Designing a minibinder against a Priestia nucleotide diphospho-sugar-binding protein

How can a small helical protein cover a broad patch of oily side chains while also satisfying the charged groups around its rim? That is the problem posed by this site on a nucleotide diphospho-sugar-binding domain-containing protein from Priestia. The structures described here are computed, and every effect rests on a model's rating of the predicted interface, with nothing measured.

The target sequence is: MYSFHRTVTFFFTNIVFNIFHTAAYSLEAFQEIQATVILSVGKHTDISQFKDIPSNFIIRNYVPQLEILEQADVFITHGGMNSTSEGLYFGVPPVVMPVVGDQLIVANRIEELGASLQLNRQELDATTLRNKTEQVLSNASFKEKSLEIGKSLRNSGGYKKAVEAILEFKKNAKIEDLI

The starting binder, 94 residues long, is: SAKKLIEKLLFLTFLVLPLMQKTQRDGESGASLEVLKADMAAVKALQKAVDKVEKKVNKEPDGPDKDEAEREARWAKKALKDNAAFVKKLEAAA

Predicted structure:
Amino acid sequence: MYSFHRTVTFFFTNIVFNIFHTAAYSLEAFQEIQATVILSVGKHTDISQFKDIPSNFIIRNYVPQLEILEQADVFITHGGMNSTSEGLYFGVPPVVMPVVGDQLIVANRIEELGASLQLNRQELDATTLRNKTEQVLSNASFKEKSLEIGKSLRNSGGYKKAVEAILEFKKNAKIEDLI
Amino acid sequence: SAKKLIEKLLFLTFLVLPLMQKTQRDGESGASLEVLKADMAAVKALQKAVDKVEKKVNKEPDGPDKDEAEREARWAKKALKDNAAFVKKLEAAA
């Protein structure tokens, strides 16, 4: 007997985009799939406003994100560099939903690399969210590319060391230490 | 090997992306000339790093791994060239 159990996780930060509408679309999109859906909705979201939460959903203001990503099959994010890098570090392919212009930079490149699909605000509903997520889950190429990127990040000291090198750019020497 | 160079270029992509985000935000916020000069220094440092890896790619045997490394280097070079031009316009306006 096989039981396939997938984990879909959402990372919401302090965003101007309406979190309730995005969460509602995820509830509708994923309420009856064979997957655990973890929604991390940020400190400022009142979770009591979610009614009739399906049994496969876990909604929290905070989750231990790195531990969740280690077990996740796909993650859905707005394209912050930190969350995107963390997911890819563990080889988890993303669906990227950019909200602001600088997130689009990340969304476009990660999609061009073949690790993700993006889903913009104009396209977002339960059907498009489900379809994009299922495409990422069902096509091994997204996972394979995400694993390749993750290997690169691990072999170079991880995304945190990369961020430290960027903060030291005025000295120039630190980038050369990373390659 | 070309595979190892692809690995280095993927890592460099993950340095280029946050710099592109930062320079865009600095332009939108009207950052000081001091901040913009630091941004340009960062772009120049990454250009040097990409150029160094590209020189090694050029020495690799022809094949699909070399082709991929060349594509990754080409992206990074173009992204950094465009970013340098963008920061230079911001410096002139500051």

The binder lays its first helix across the site, with the second and third helices on the flanks. Each mutant is made from, and compared with, the best design so far, called the incumbent.

What happens with glutamine in place of the binder's Glu68? This third-helix glutamate forms a salt bridge with the target's Lys145 but lies near the like-charged Glu148. The substitution is predicted to be tolerated, and the incumbent stays. Gln68 hydrogen-bonds to Glu148, so the lost attraction may be offset by a new bond and relief from repulsion.

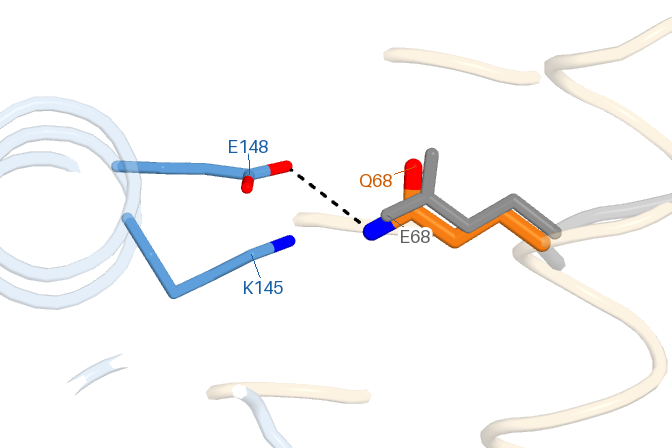
Glutamine in place of Glu68 near Lys145 and Glu148, with the old side chain gray, the new one orange and target residues blue. These views use one predicted model apiece and draw its polar contacts as dashes; some don't hold up in repeat predictions, and the text doesn't count them.

What about phenylalanine in place of Ile6, together with methionine in place of Glu68? Ile6, in the first helix, only grazes the target's Glu148, while Glu68 pairs with Lys145. This mutant is far inferior by the score. Phe6 rests against Glu148, and Met68 finds no lasting partner. Nonpolar groups may suit this charged rim poorly, though neither substitution can be blamed alone.

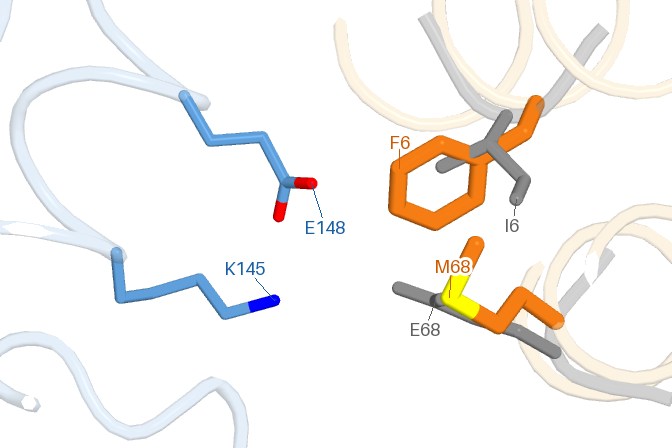
Methionine in place of Glu68 and phenylalanine in place of Ile6, with the target's Lys145 and Glu148.

How does isoleucine in place of Val87 fare? This third-helix valine makes no sustained contact with the target. The mutant outperforms the incumbent in silico and replaces it. Ile87 makes no such contact either, so the interface offers no explanation; better packing within the binder is one possibility.

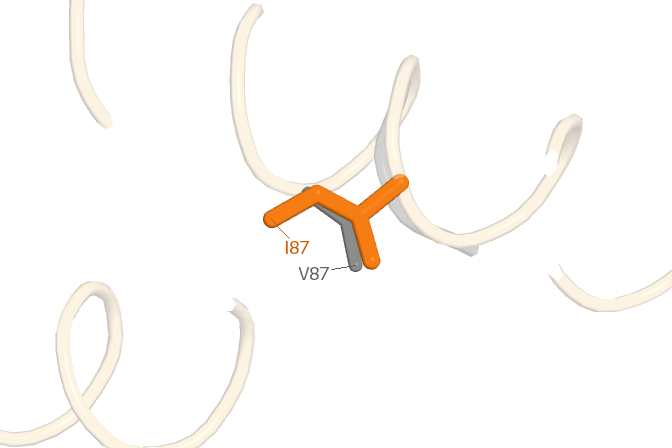
Isoleucine in place of Val87, with no target residue close enough to draw.

Does alanine in place of Gly27 matter? The glycine sits in the first helix, clear of the target. The score is essentially unchanged, and the substitution is not kept. Ala27 also stays clear, while the binder's Leu10 loses touch with Ile149 and its Arg25 stops leaning on Asp102. Alanine generally favors helices, but no net benefit appears here.

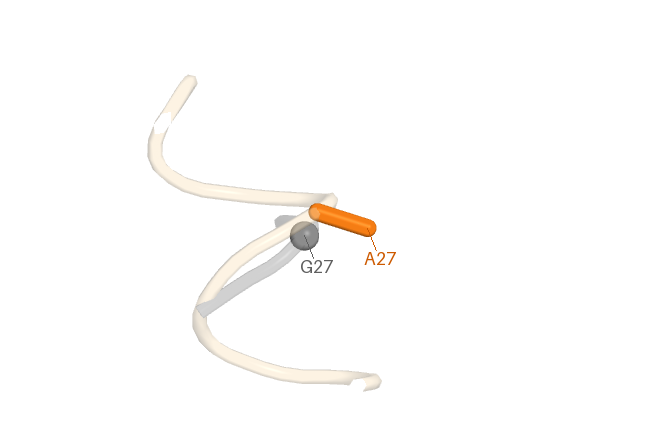
Alanine in place of Gly27, with no target residue near enough to show.

What follows from aspartate in place of Leu17? This first-helix leucine lies against the target's Met81, Ile105 and Arg109. The substitution is predicted to be severely damaging, and the binder can no longer be placed reliably. Although Arg109 might seem a partner for an acid, the likely cost is a lost hydrophobic contact and a charge pressed against nonpolar neighbors.

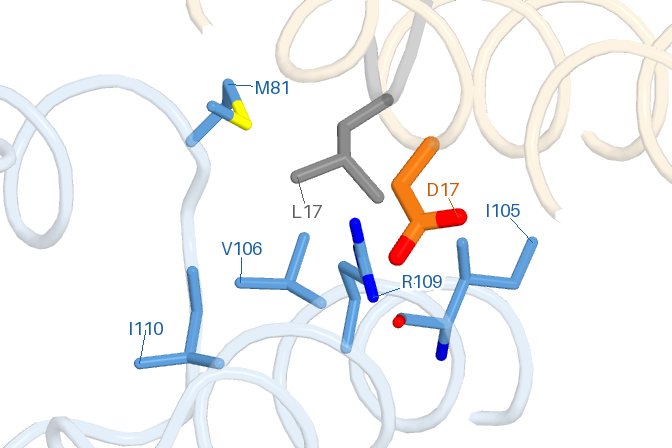
Aspartate in place of Leu17, overlaid on the incumbent's pose among the target's Met81, Ile105, Val106, Arg109 and Ile110.

What comes of aspartate in place of Glu28 plus leucine in place of Ala45? Glu28, in the first helix, has no steady partner on the target, and Ala45, in the second, just brushes Ala173 and Ile175. The mutant is predicted to bind more tightly and becomes the incumbent. Leu45 reaches the target's Phe169, Ala173, Ile175 and Leu178, while Asp28 stays unengaged. The binder's Leu15 also gains Tyr159 and Val163, and Pro18 gains Val163. Fuller coverage of hydrophobic surface is a plausible cause, though the leucine is not tested alone.

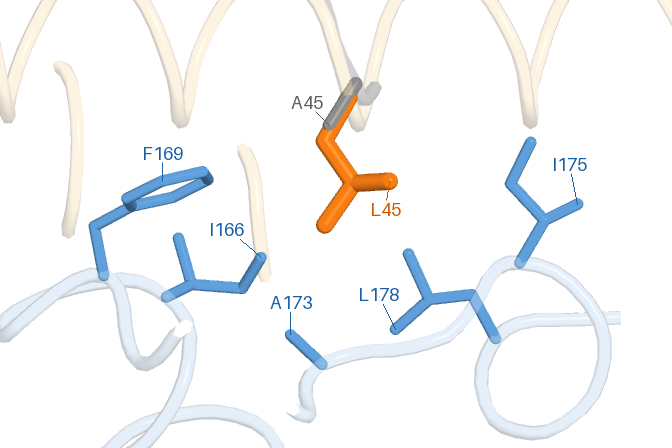
Leucine in place of Ala45, with the target's Ile166, Phe169, Ala173, Ile175 and Leu178.

How does the binder respond to alanine in place of Gly27, glutamate in place of Lys37 and arginine in place of Glu68? Gly27 and the second helix's Lys37 make no lasting target contact, while Glu68 bridges to Lys145. The combination is predicted to be advantageous, and all three are carried forward. Arg68 now forms a salt bridge with the target's Glu148 and sits near the like-charged Lys145; Ala27 and Glu37 remain off the interface. The reversed pairing may fit better, but the credit cannot be divided, even though Ala27 alone was neutral earlier.

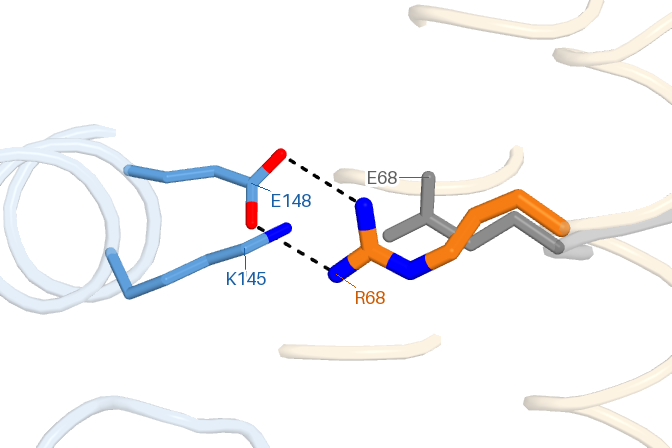
Arginine in place of Glu68, with the target's Lys145 and Glu148.

What is the effect of threonine in place of Lys22 with phenylalanine in place of Ala38? Lys22, in the first helix, lies along the target's Leu167, and Ala38, in the second, skims Phe169. The mutant underperforms badly in silico, with no trustworthy binding arrangement. Threonine may lack the reach of lysine's carbon chain, or the new ring may crowd Phe169; the pair cannot distinguish these ideas.

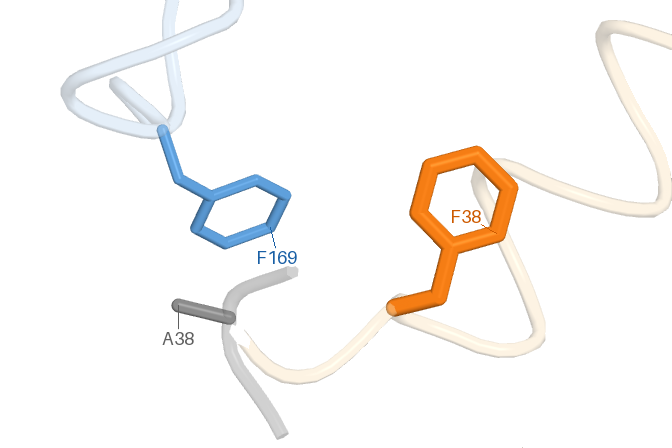
Phenylalanine in place of Ala38, overlaid on the incumbent's pose beside the target's Phe169.

And isoleucine in place of Leu10 with serine in place of Lys22? Leu10, in the first helix, touches the target's Leu113, Glu148, Ile149 and Ser152, while Lys22 meets Leu167. Predicted binding is much weaker. Ile10 keeps its other neighbors but loses Leu113, and Ser22 trades Leu167 for a hydrogen bond to Lys170. The binder's Phe11 also loses Leu178, and Leu15 loses Tyr159. Lost nonpolar contact may outweigh the new bond, with either substitution potentially responsible.

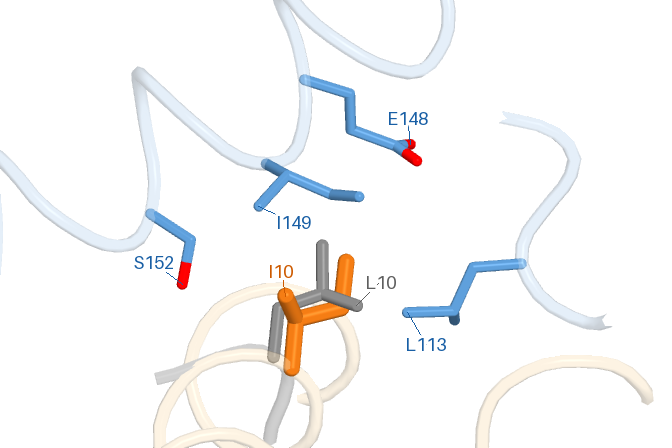
Isoleucine in place of Leu10, with the target's Leu113, Glu148, Ile149 and Ser152.

What results from aspartate in place of Phe14 and arginine in place of Glu72? Phe14, in the first helix, nestles among the target's Met81, Leu88, Ile110, Ile149, Leu153 and Tyr159, with a backbone hydrogen bond to that tyrosine. Glu72, in the third, forms a salt bridge with Arg109. By the score this mutant is far inferior, and its position on the target is uncertain. Both changes plausibly hurt: one puts a small charged group in an oily pocket, and the other turns attraction into repulsion.

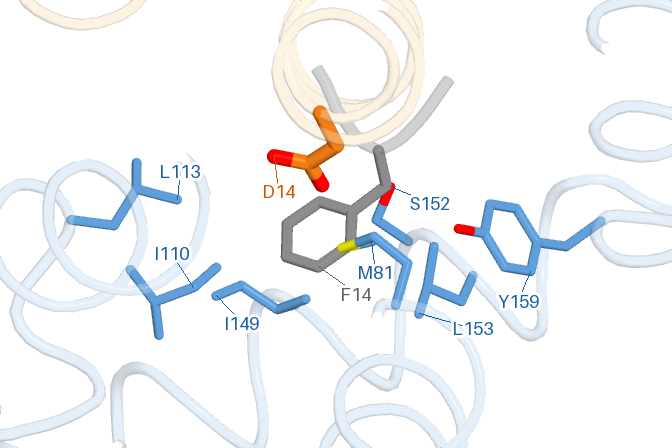
Aspartate in place of Phe14, overlaid on the incumbent's pose near the target's Met81, Ile110, Ile149, Leu153 and Tyr159.

How does phenylalanine in place of Leu12 compare? This first-helix leucine touches the target's Leu178. The mutant is predicted to bind much more weakly. Phe12 still meets Leu178, but the binder's Phe11 loses Tyr159 and Leu178, and Phe14 loses its hydrogen bond to Tyr159. The larger ring may shift the helix, a cost apparently not repaid by new contacts between Thr13 and the target's Arg109.

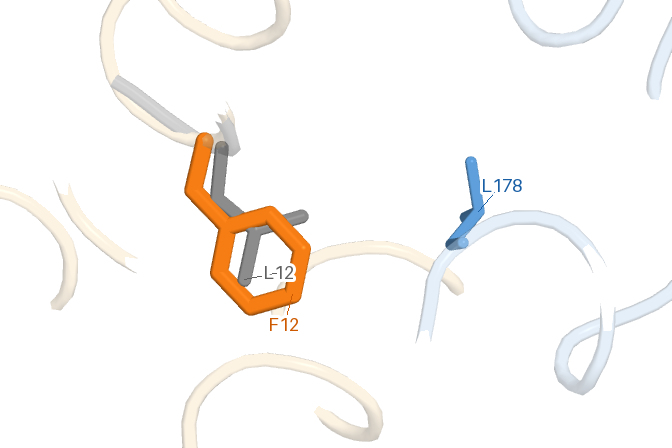
Phenylalanine in place of Leu12, beside the target's Leu178.

What does valine in place of Phe14 do? The phenylalanine occupies the pocket that includes the target's Leu88, Ile110 and Leu153. The change is predicted to be highly damaging, leaving no dependable model of the complex. Valine is nonpolar but much smaller, and less comfortable in a helix. This single substitution suggests that the pocket needs bulk as well as hydrophobicity.

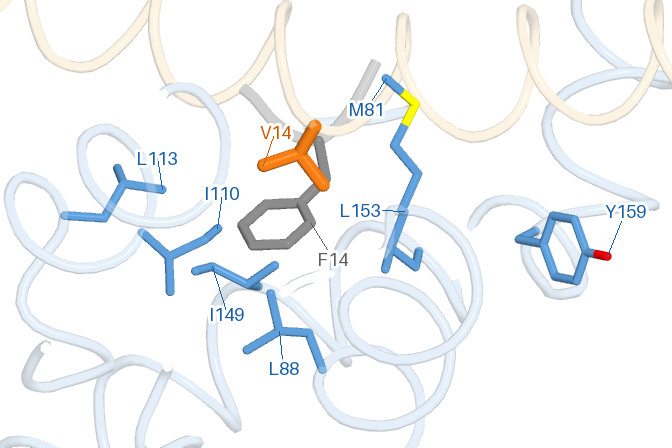
Valine in place of Phe14, overlaid on the incumbent's pose near the target's Met81, Leu88, Ile110, Ile149, Leu153 and Tyr159.

What about arginine in place of Pro18 alongside glutamate in place of Asp39? Pro18, within the first helix, contacts the target's Met81, Val163 and Leu167; Asp39, in the second, has no regular partner. The mutant underperforms in silico. Arg18 retains those neighbors and hydrogen-bonds to Asn82, Tyr159 and the Met81 backbone, while Glu39 reaches Phe169. However, the binder's Leu19 loses Ile166, Gln21 loses Val106 and Ala41 loses Phe169. Accommodating the longer side chains may cost more than the new bonds return.

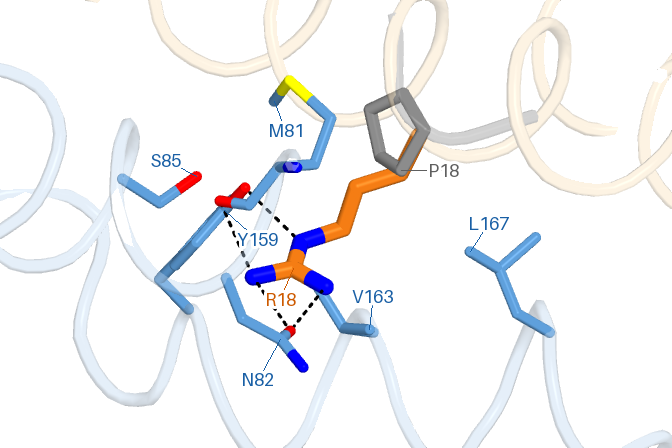
Arginine in place of Pro18, with the target's Met81, Asn82, Ser85, Tyr159, Val163 and Leu167.

How does phenylalanine in place of Leu19 turn out? This first-helix leucine rests on the target's Ile166. Modelled binding weakens sharply. Phe19 holds no steady contact, the binder's Phe14 loses Tyr159, and Leu10 loses Ser152. The ring probably fits poorly here and disturbs the seating of the helix.

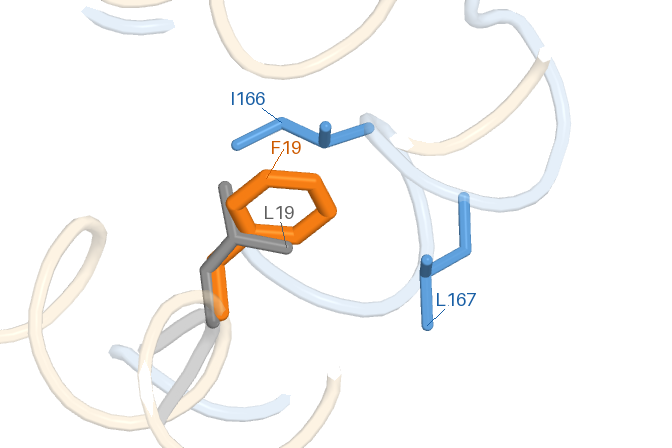
Phenylalanine in place of Leu19, with the target's Ile166 and Leu167.

What happens with isoleucine in place of Leu12, arginine in place of Leu17 and lysine in place of Arg25? Along the first helix, Leu12 touches the target's Leu178, Leu17 touches Met81 and Arg109, and Arg25 forms a salt bridge with Asp102. The combination is far inferior by the score, and no convincing placement emerges. Arg17 is a suspect, since it would bring charge to a nonpolar contact and face Arg109, but the other substitutions may contribute.

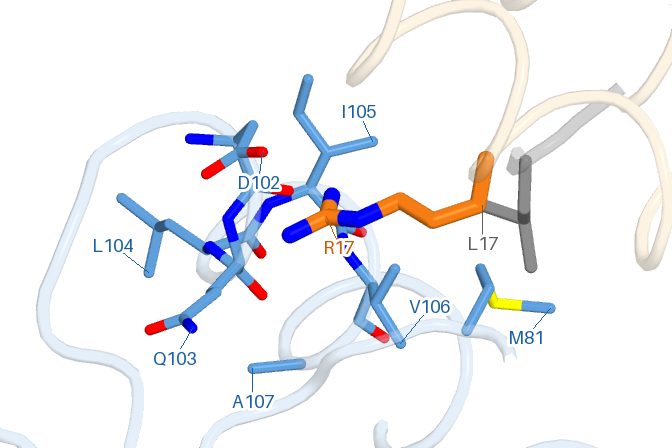
Arginine in place of Leu17, overlaid on the incumbent's pose near the target's Met81, Asp102, Ile105 and Val106.

The best design overall carries Ala27, Asp28, Glu37, Leu45, Arg68 and Ile87. It is far superior to the start by the score, and its interface is predicted with confidence.

Its sequence is: SAKKLIEKLLFLTFLVLPLMQKTQRDADSGASLEVLEADMAAVKLLQKAVDKVEKKVNKEPDGPDKDRAEREARWAKKALKDNAAFIKKLEAAA

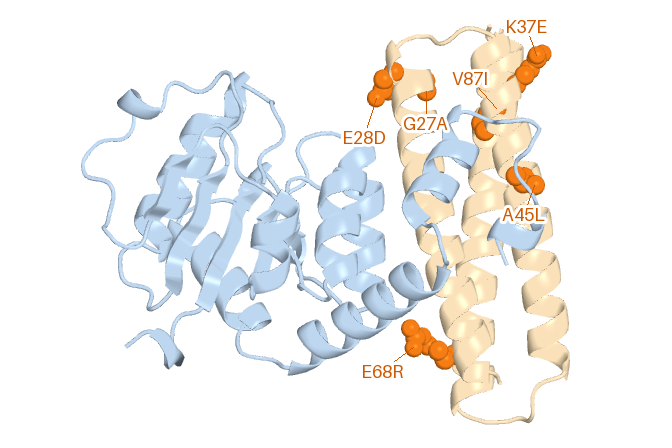
The final complex, with the target pale blue, the binder pale orange and side chains that differ from the start as orange spheres.

For this target, the predictions favor a binder whose first helix carries a closely fitted hydrophobic face. Phe14 fills the main pocket, supported by Leu10, Phe11, Leu15, Leu17 and compact Pro18. Leucine is preferred to phenylalanine at positions 12 and 19, and Lys22 supplies a long chain against the target's Leu167. Leucine at 45 accompanies a gain, although its contacts do not persist in the final model.

Around the rim, the favored design pairs the binder's Arg25 with Asp102, Glu72 with Arg109 and Arg68 with Glu148, while Glu7 hydrogen-bonds to Ser152 and Asn155, and Gln21 to the target's backbone. The predictions argue against shrinking Phe14, putting charge at positions 14 or 17, and adding bulk or hydrogen bonds at the expense of existing nonpolar contacts.